The target is a HAD family hydrolase from Chloroflexota.

Target sequence: MNIYFDVDYTLIAMDGTLRPHTKETFSRLIDDGHKIYIWSGVGDRSTDIDRLKLSKYVSGVFVKPLTDFEVGLTRFEVDPIPDFVVDDHREIVEHFGGIHIEPLYFRSSNDEQMKSLYEAVFEFSECGKSAHRGFKKKPEKGLDF

Starting minibinder sequence: MSIFEAFRRFERLKERLRRRARSQGREYTPRQREALLRIFDAFKNYFYDGGADEDDIEALLDEYEALV

This is the structural model for those sequences.
């Protein structure tokens, strides 16, 4: 799957700290055959990706649409289309399907959310759903209301 | 203003901007994106190298509020 991760409060806390287990989780997802993409409403976050030594895991970096998500994919030249979205904002996860992750506002060495995320992606890839509390199934075409 | 009060103010302003833009069917402007990024960088600099303080962050928040 093409998996899209938000940056702020999903991967990086307000103090610039990388969320625990991110690199391990990215490595496991890639070993399972997934591709990892980064996007942010704040703009191109390539500098942060490089600073955190994430570049070797990441297949692309994009601007994340704020509204009208399908038009936004074209406007910001987002390619490939997201198969699974990990974000602390509910609306984009509900649109594309994926995990509404608990926000990490400040560093916490005890945060296990990236490990729980891996399990959710594995469950979804095996049976098309997950027991993860933040799991949102992508709506069927023509049922966007 | 404390760093945590500055963070709460930032979160309120971000949510106000986000809701307004979404209700208008608009994306953030380049100026809004730059202002957001500067504030995120200021918080990072505050915690890692002391390159920003609460007064610096408050000034950025004042500028950002004028854009919201």
């Amino acid at each position: 799957m093409n998996i899209y991760f938000d940056v702020d409060y999903t991967l990086i806390a307000m103090d610039g700290t990388l969320r625990p287990h991110t690199k391990e989780t990215f490595s496991r997802l890639i070993d399972d055959g997934h591709k990892i993409y980064i996007w942010s409403g704040v703009g191109d976050r390539s500098t942060d990706i490089d600073r955190l030594k994430l570049s070797k895991y990441v297949s692309g970096v994009f601007v994340k649409p704020l509204t009208d998500f399908e038009v936004g994919l074209t406007r910001f030249e987002v390619d490939p289309i997201p198969d699974f979205v990990v974000d602390d904002h509910r609306e984009i996860v509900e649109h594309f399907g994926g995990i509404h992750i608990e926000p990490l506002y400040f560093r916490s060495s005890n945060d296990e959310q990236m490990k729980s995320l891996y399990e959710a992606v594995f469950e979804f890839s095996e049976c098309g759903k997950s027991a993860h509390r933040g799991f949102k199934k992508k709506p069927e075409k023509g049922l966007d209301f | 203003m404390s760093i945590f009060e500055a963070f709460r103010r930032f979160e309120r302003l971000k949510e106000r901007l986000r809701r307004r833009a979404r209700s208008q069917g608009r994306e953030y402007t380049p100026r809004q994106r730059e202002a957001l990024l500067r504030i995120f960088d200021a918080f990072k600099n505050y915690f890692y190298d002391g390159g920003a303080d609460e007064d610096d962050i408050e000034a950025l928040l004042d500028e950002y509020e004028a854009l919201v």

All structures and binding changes described here are computed predictions, not laboratory measurements.

## Step 1: E27N

The starting design is the first baseline. Its loop residue E27 rests against target P65, L66, R75 and F76, hydrogen-bonds to the backbone of L66 and T67, and forms a salt bridge with R75. Under E27N, predicted binding is worse, so the baseline stands. Asparagine bonds to the target backbone at K64 and L66 but loses the salt bridge, which may contribute to the drop.

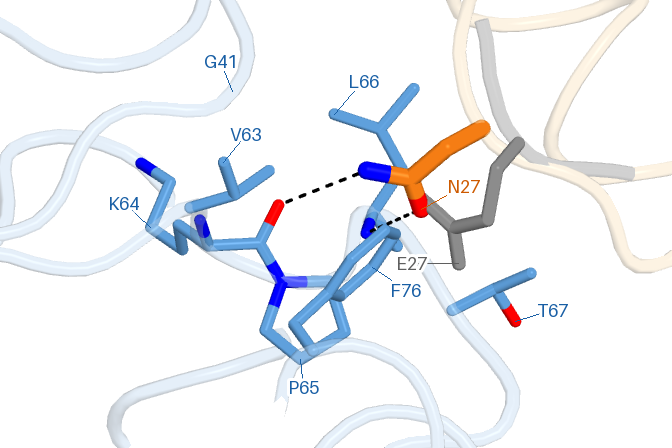
E27N near target K64, L66 and F76, with the old side chain gray, the new one orange and target residues blue. Dashes in these pictures mark polar contacts in a single prediction; the description keeps to bonds found in a majority of the models.

## Step 2: F40N+F47H

In the binder's second helix, F40 touches target D8, Y9 and V42, while F47 touches target M14, D15 and F106. In the F40N+F47H variant, the binder's predicted hold is far weaker, and the pair is dropped. N40 hydrogen-bonds to target D8, but H47 finds no lasting partner. Lost nonpolar packing is a likely cause, although the two effects cannot be separated.

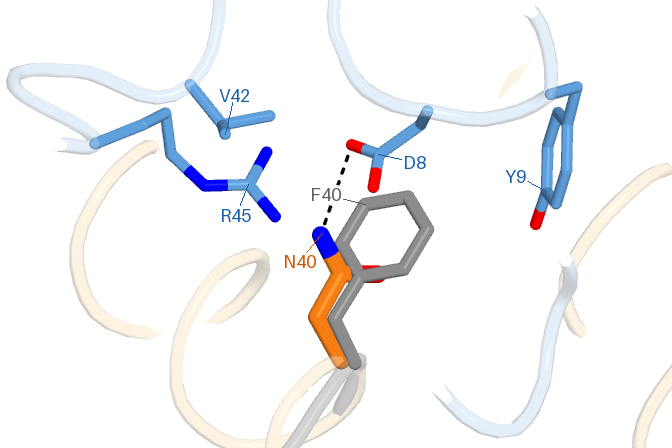
F40N beside target D8, Y9 and V42.

## Step 3: R22Q+F47A

Binder R22, in the first helix, contacts target E91 and L66 and bonds to the latter's backbone. If R22Q were made together with F47A, which removes the ring beside target M14, binding would probably be severely compromised. Neither is kept. Q22 preserves the backbone bond and adds a hydrogen bond to target E91, whereas A47 reaches only target D15. Suspicion therefore falls on the missing ring.

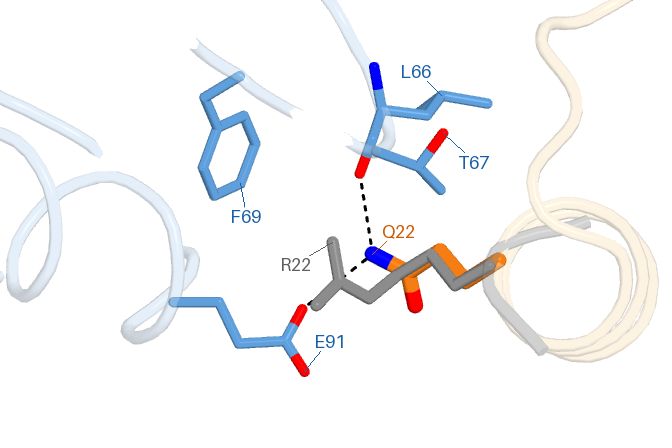
R22Q beside target L66, T67 and E91.

## Step 4: Y28F+F47Y

This pair removes a hydroxyl from binder Y28, which leans on target L66, and adds one to binder F47, next to target F106. Under Y28F+F47Y, modelled binding is far worse, leaving the baseline in place. F28 still meets target L66, and Y47 keeps target M14 and D15 but loses F106. These modest contact changes do not readily explain so large a loss.

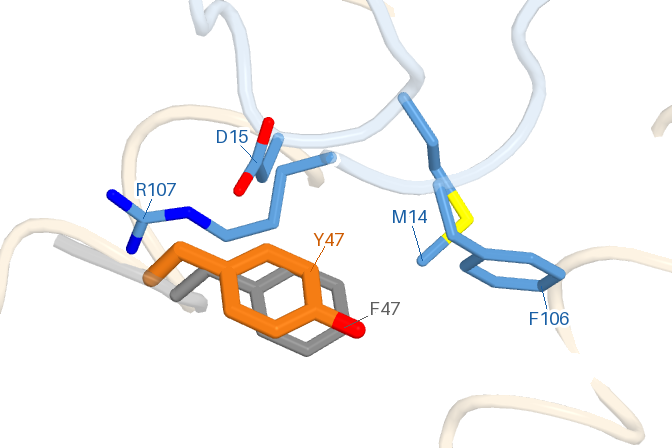
F47Y among target M14, D15 and F106.

## Step 5: Y48H

Binder Y48 lies against target D15 and G16 and hydrogen-bonds to T17. In the Y48H variant, the computed hold on the target is stronger, and this design becomes the baseline. Histidine trades those contacts for a hydrogen bond to the backbone of target D15. Its smaller polar ring may fit the edge of this loop more comfortably.

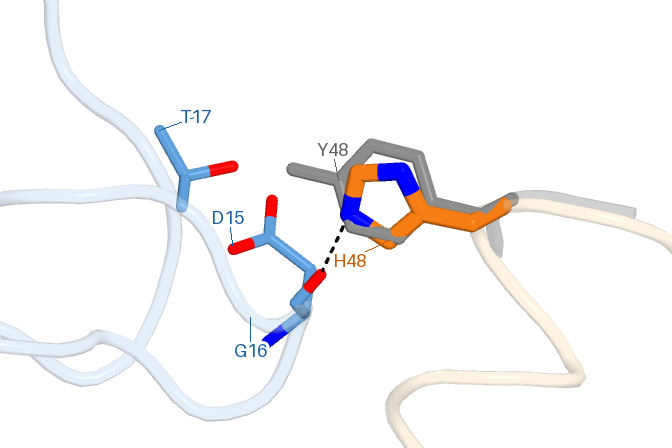
Y48H beside target D15, G16 and T17.

## Step 6: F4Y+E27N+F40K

Binder F4 has no steady partner, E27 pairs with target R75, and F40 rests on target D8 and V42. If F4Y+E27N+F40K were made, binding would probably suffer greatly, so the set is discarded. Y4 reaches target F106, K40 forms a salt bridge with target D8, and N27 again gives up the bridge to target R75. No single mutation can be assigned the loss.

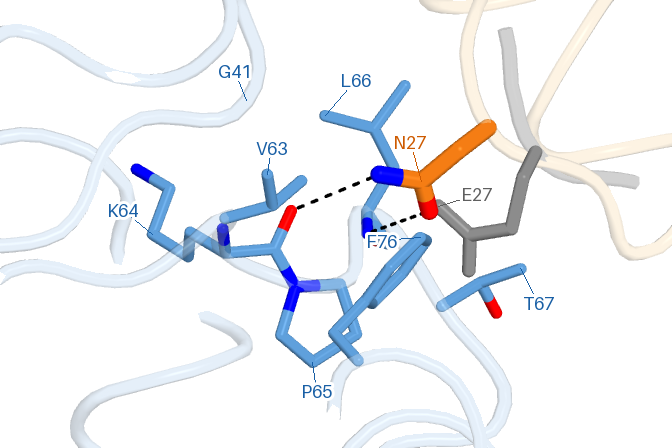
E27N against target K64, P65, L66 and F76.

## Step 7: F4M+K14I+F40I

Binder K14, which only grazes target Y9, changes along with the unengaged F4 and the F40 ring over target D8 and V42. Under F4M+K14I+F40I, predicted binding is far worse, and the baseline is retained. M4 now meets target V42, I14 meets target M14 and D15, and I40 meets target Y9, M14 and Y105. Such different partners suggest that the whole binder has shifted into a less favorable pose.

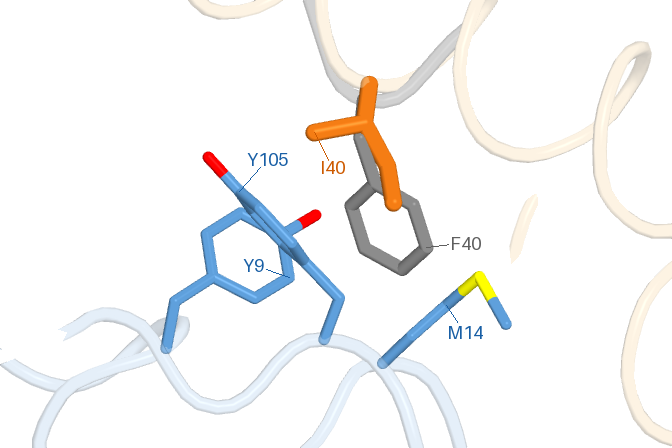
F40I near target Y9, M14 and Y105, with the old binder laid onto the new pose.

## Step 8: R22V+K44P+H48A

Binder R22 and H48 bond to the target backbone at L66 and D15 respectively, while K44 touches target G16 and the similarly charged R51. In the R22V+K44P+H48A variant, the expected hold is much weaker, and none is carried forward. V22 and P44 still touch the target, but both backbone bonds disappear. Proline, lacking an amide hydrogen, may also disturb the second helix.

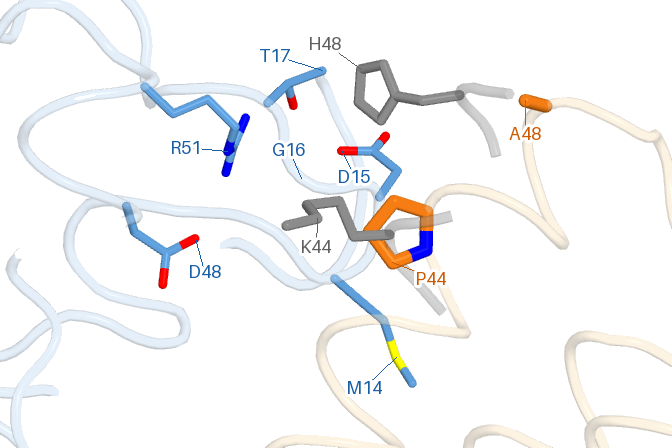
K44P and H48A near target D15, G16, D48 and R51.

## Step 9: E27N+F40H

Binder E27 spans target P65 to T67 and reaches R75 and F76, while F40 covers target D8 and V42. If E27N+F40H were made, binding would probably be badly compromised, so the baseline stays. N27 retains only target F76 and the bond to the L66 backbone. H40 hydrogen-bonds to target D8 but leaves V42. Loosening two patches together plausibly explains the result.

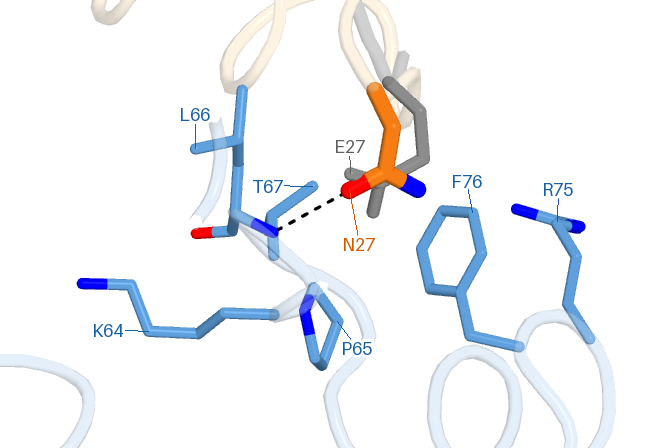
E27N near target L66, R75 and F76.

## Step 10: E11L+E27N+K44R

Binder E11 hydrogen-bonds to target Y9, E27 has its salt bridge to target R75, and K44 adjoins target G16 and R51. Under E11L+E27N+K44R, modelled binding is better, and all three enter the baseline. L11 settles against target Y105, N27 bonds to the target backbone at K64 and L66, and R44 adds contact with target D15. Because E27N alone is unfavorable in step 1, the gain probably comes from leucine's nonpolar packing, arginine's longer reach, or both.

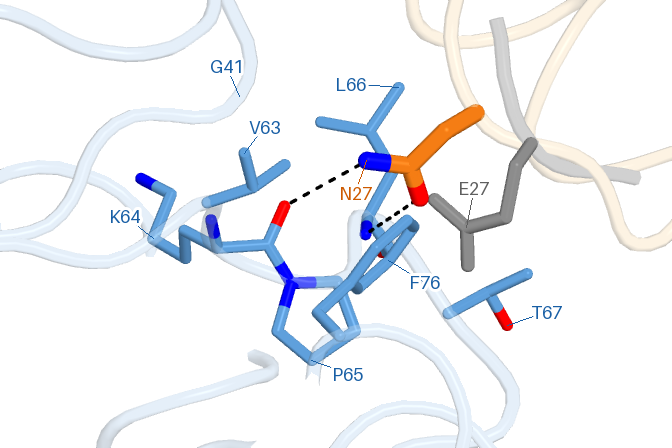
E27N alongside target K64, P65, L66 and F76.

## Step 11: Y28P

In the binder's loop, Y28 now touches both target G41 and L66. In the Y28P variant, the predicted hold is far weaker, so tyrosine remains. Proline keeps only target L66, and binder R22 loses target L66 and T67, including its backbone bond. Removing the large ring and constraining the loop probably costs more than new hydrogen bonds from binder R18 and N27 return.

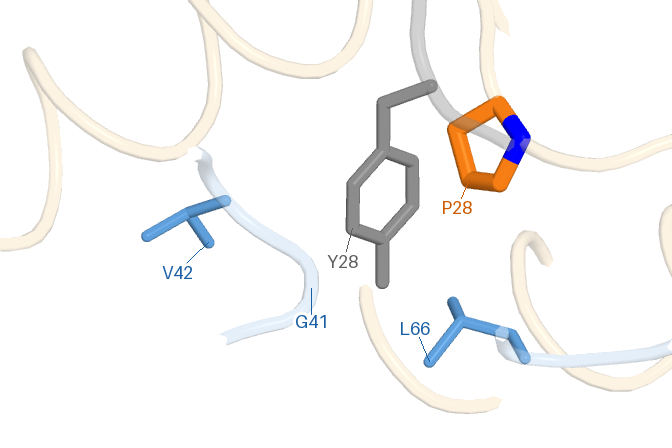
Y28P near target G41, V42 and L66.

## Step 12: F7V+F40N+H48K

Binder F7 nestles among target Y9, M14, Y105 and F106. F40 touches target D8, Y9 and V42, and H48 bonds to target D15. If F7V+F40N+H48K were made, binding would probably be compromised, and the set is dropped. V7 keeps only target M14 and F106, N40 has just a hydrogen bond to target D8, and K48 has no stable contact. Reduced packing and the lost backbone bond could each contribute.

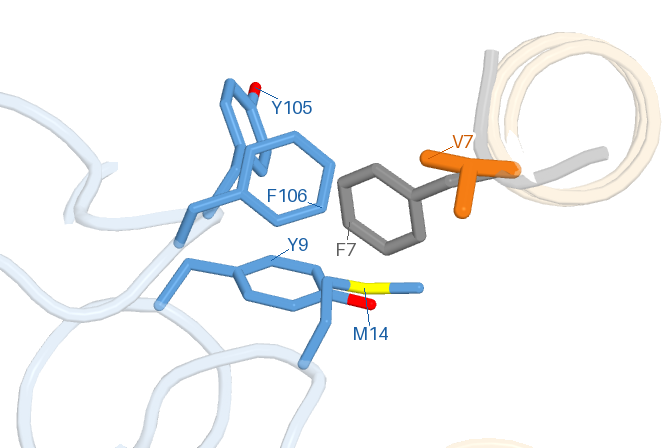
F7V among target Y9, M14, Y105 and F106.

## Step 13: A6L+R33S+F40H

Binder A6 makes no regular target contact, while R33 and F40 both touch target V42. Under A6L+R33S+F40H, computed binding is essentially unaffected, and the baseline does not change. L6 stays off the interface, S33 bonds to the backbone of target V42, and H40 bonds to target D8 while still touching V42. The mutations may each be neutral, or their effects may cancel.

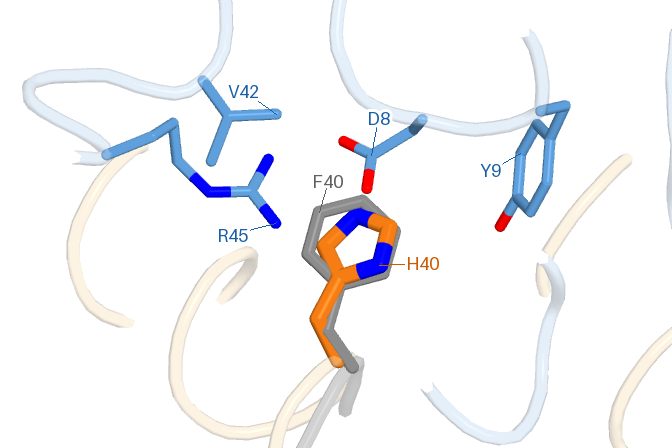
F40H beside target D8, Y9 and V42.

## Step 14: A6L+R33S

The same mutations at binder A6, off the interface, and R33, against target V42, now come with F40 intact. In the A6L+R33S variant, the predicted hold is stronger, making it the new baseline. S33 again bonds to the backbone of target V42, and binder Y28 gains contact with that valine. The small serine may permit a closer fit, though L6 could help indirectly. Comparison with step 13 indicates that F40H erases the gain.

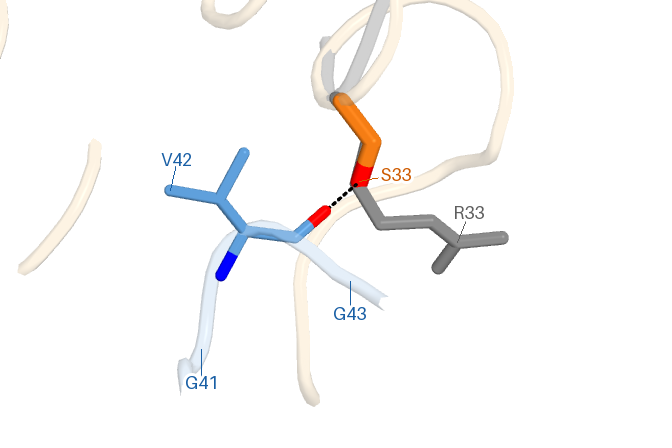
R33S beside target G41, V42 and G43.

## Step 15: F4Y+R20K

Binder F4 now lies on target M14 and F106, whereas R20 has no persistent target partner. If F4Y+R20K were made, binding would probably be about the same, so neither is adopted. Y4 keeps target F106 but loses M14, and K20 remains unengaged. Both positions appear to tolerate these conservative changes.

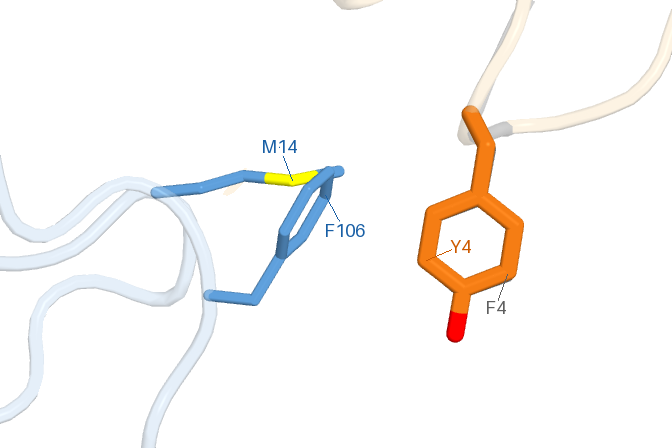
F4Y beside target M14 and F106.

## Step 16: Y28S+F40H

Binder Y28 spans target G41, V42 and L66, and F40 covers target D8 and V42. Under Y28S+F40H, expected binding is far worse, and the baseline stands. H40 bonds to target D8, but S28 scarcely reaches the target, and binder R22 loses its grip on target L66. The resemblance to step 11 suggests that the large ring supports this region, although F40H may share the cost.

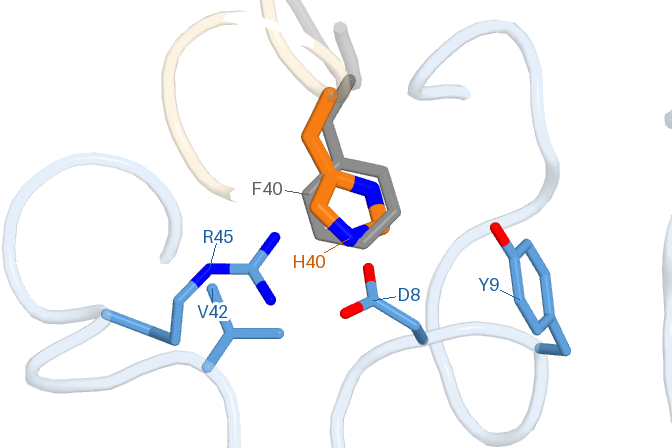
F40H near target D8, V42 and R45.

## Step 17: F10W+K14T+F40K

Binder F10 and K14 only brush target Y9 and H89 respectively, while F40 sits on target D8 and V42. In the F10W+K14T+F40K variant, the modelled hold is roughly unchanged, and the set is not kept. W10 hydrogen-bonds to target Y9, T14 has no steady partner, and K40 retains both neighbors while forming a salt bridge with target D8. These new bonds may compensate for the missing phenyl ring.

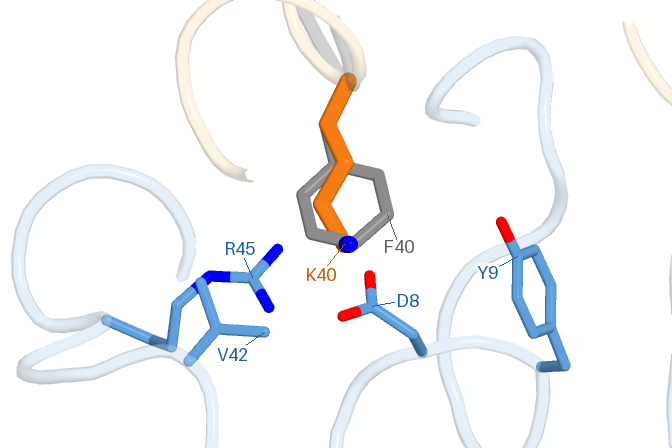
F40K beside target D8, Y9 and V42.

## The resulting design

The best design comes from step 14 and carries A6L+E11L+E27N+R33S+K44R+Y48H. It is predicted to bind far better than the start, with a confidently modelled interface.

Final sequence: MSIFELFRRFLRLKERLRRRARSQGRNYTPRQSEALLRIFDAFRNYFHDGGADEDDIEALLDEYEALV

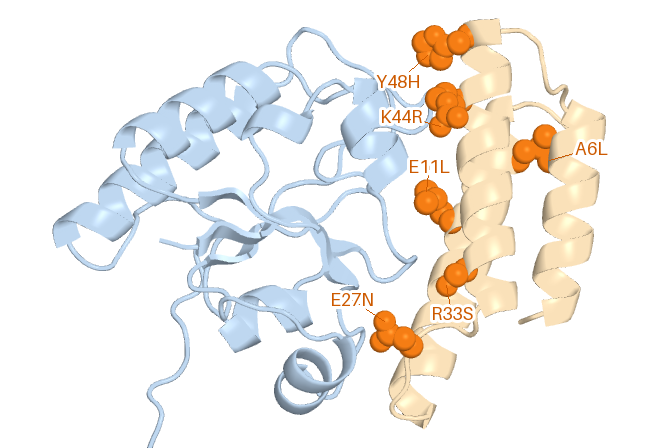
The final complex, with the target pale blue, the binder pale orange and side chains that differ from the start as orange spheres.

The predictions favor nonpolar side chains against target Y9, M14, Y105 and F106, a surface covered by binder F4, F7, L11, F43 and F47. They also favor a large ring at binder position 28, where tyrosine spans target G41, V42 and L66. At binder position 40, phenylalanine is the safest choice, although lysine is tolerated in one combination.

Around this packing, the favored polar residues bond to the target's backbone: binder R22 to target L66, N27 to target K64 and L66, S33 to target V42, and H48 to target D15. Binder R18 and R44 supply positive charges opposite target E91 and D48.

The predictions argue against E27N on its own and against small residues at binder position 28. Every variant that replaces binder F47, shrinks F7 or puts proline at position 44 also fares worse, though none of these changes is tested alone. A new hydrogen bond or salt bridge does not reliably repay the loss of an aromatic contact.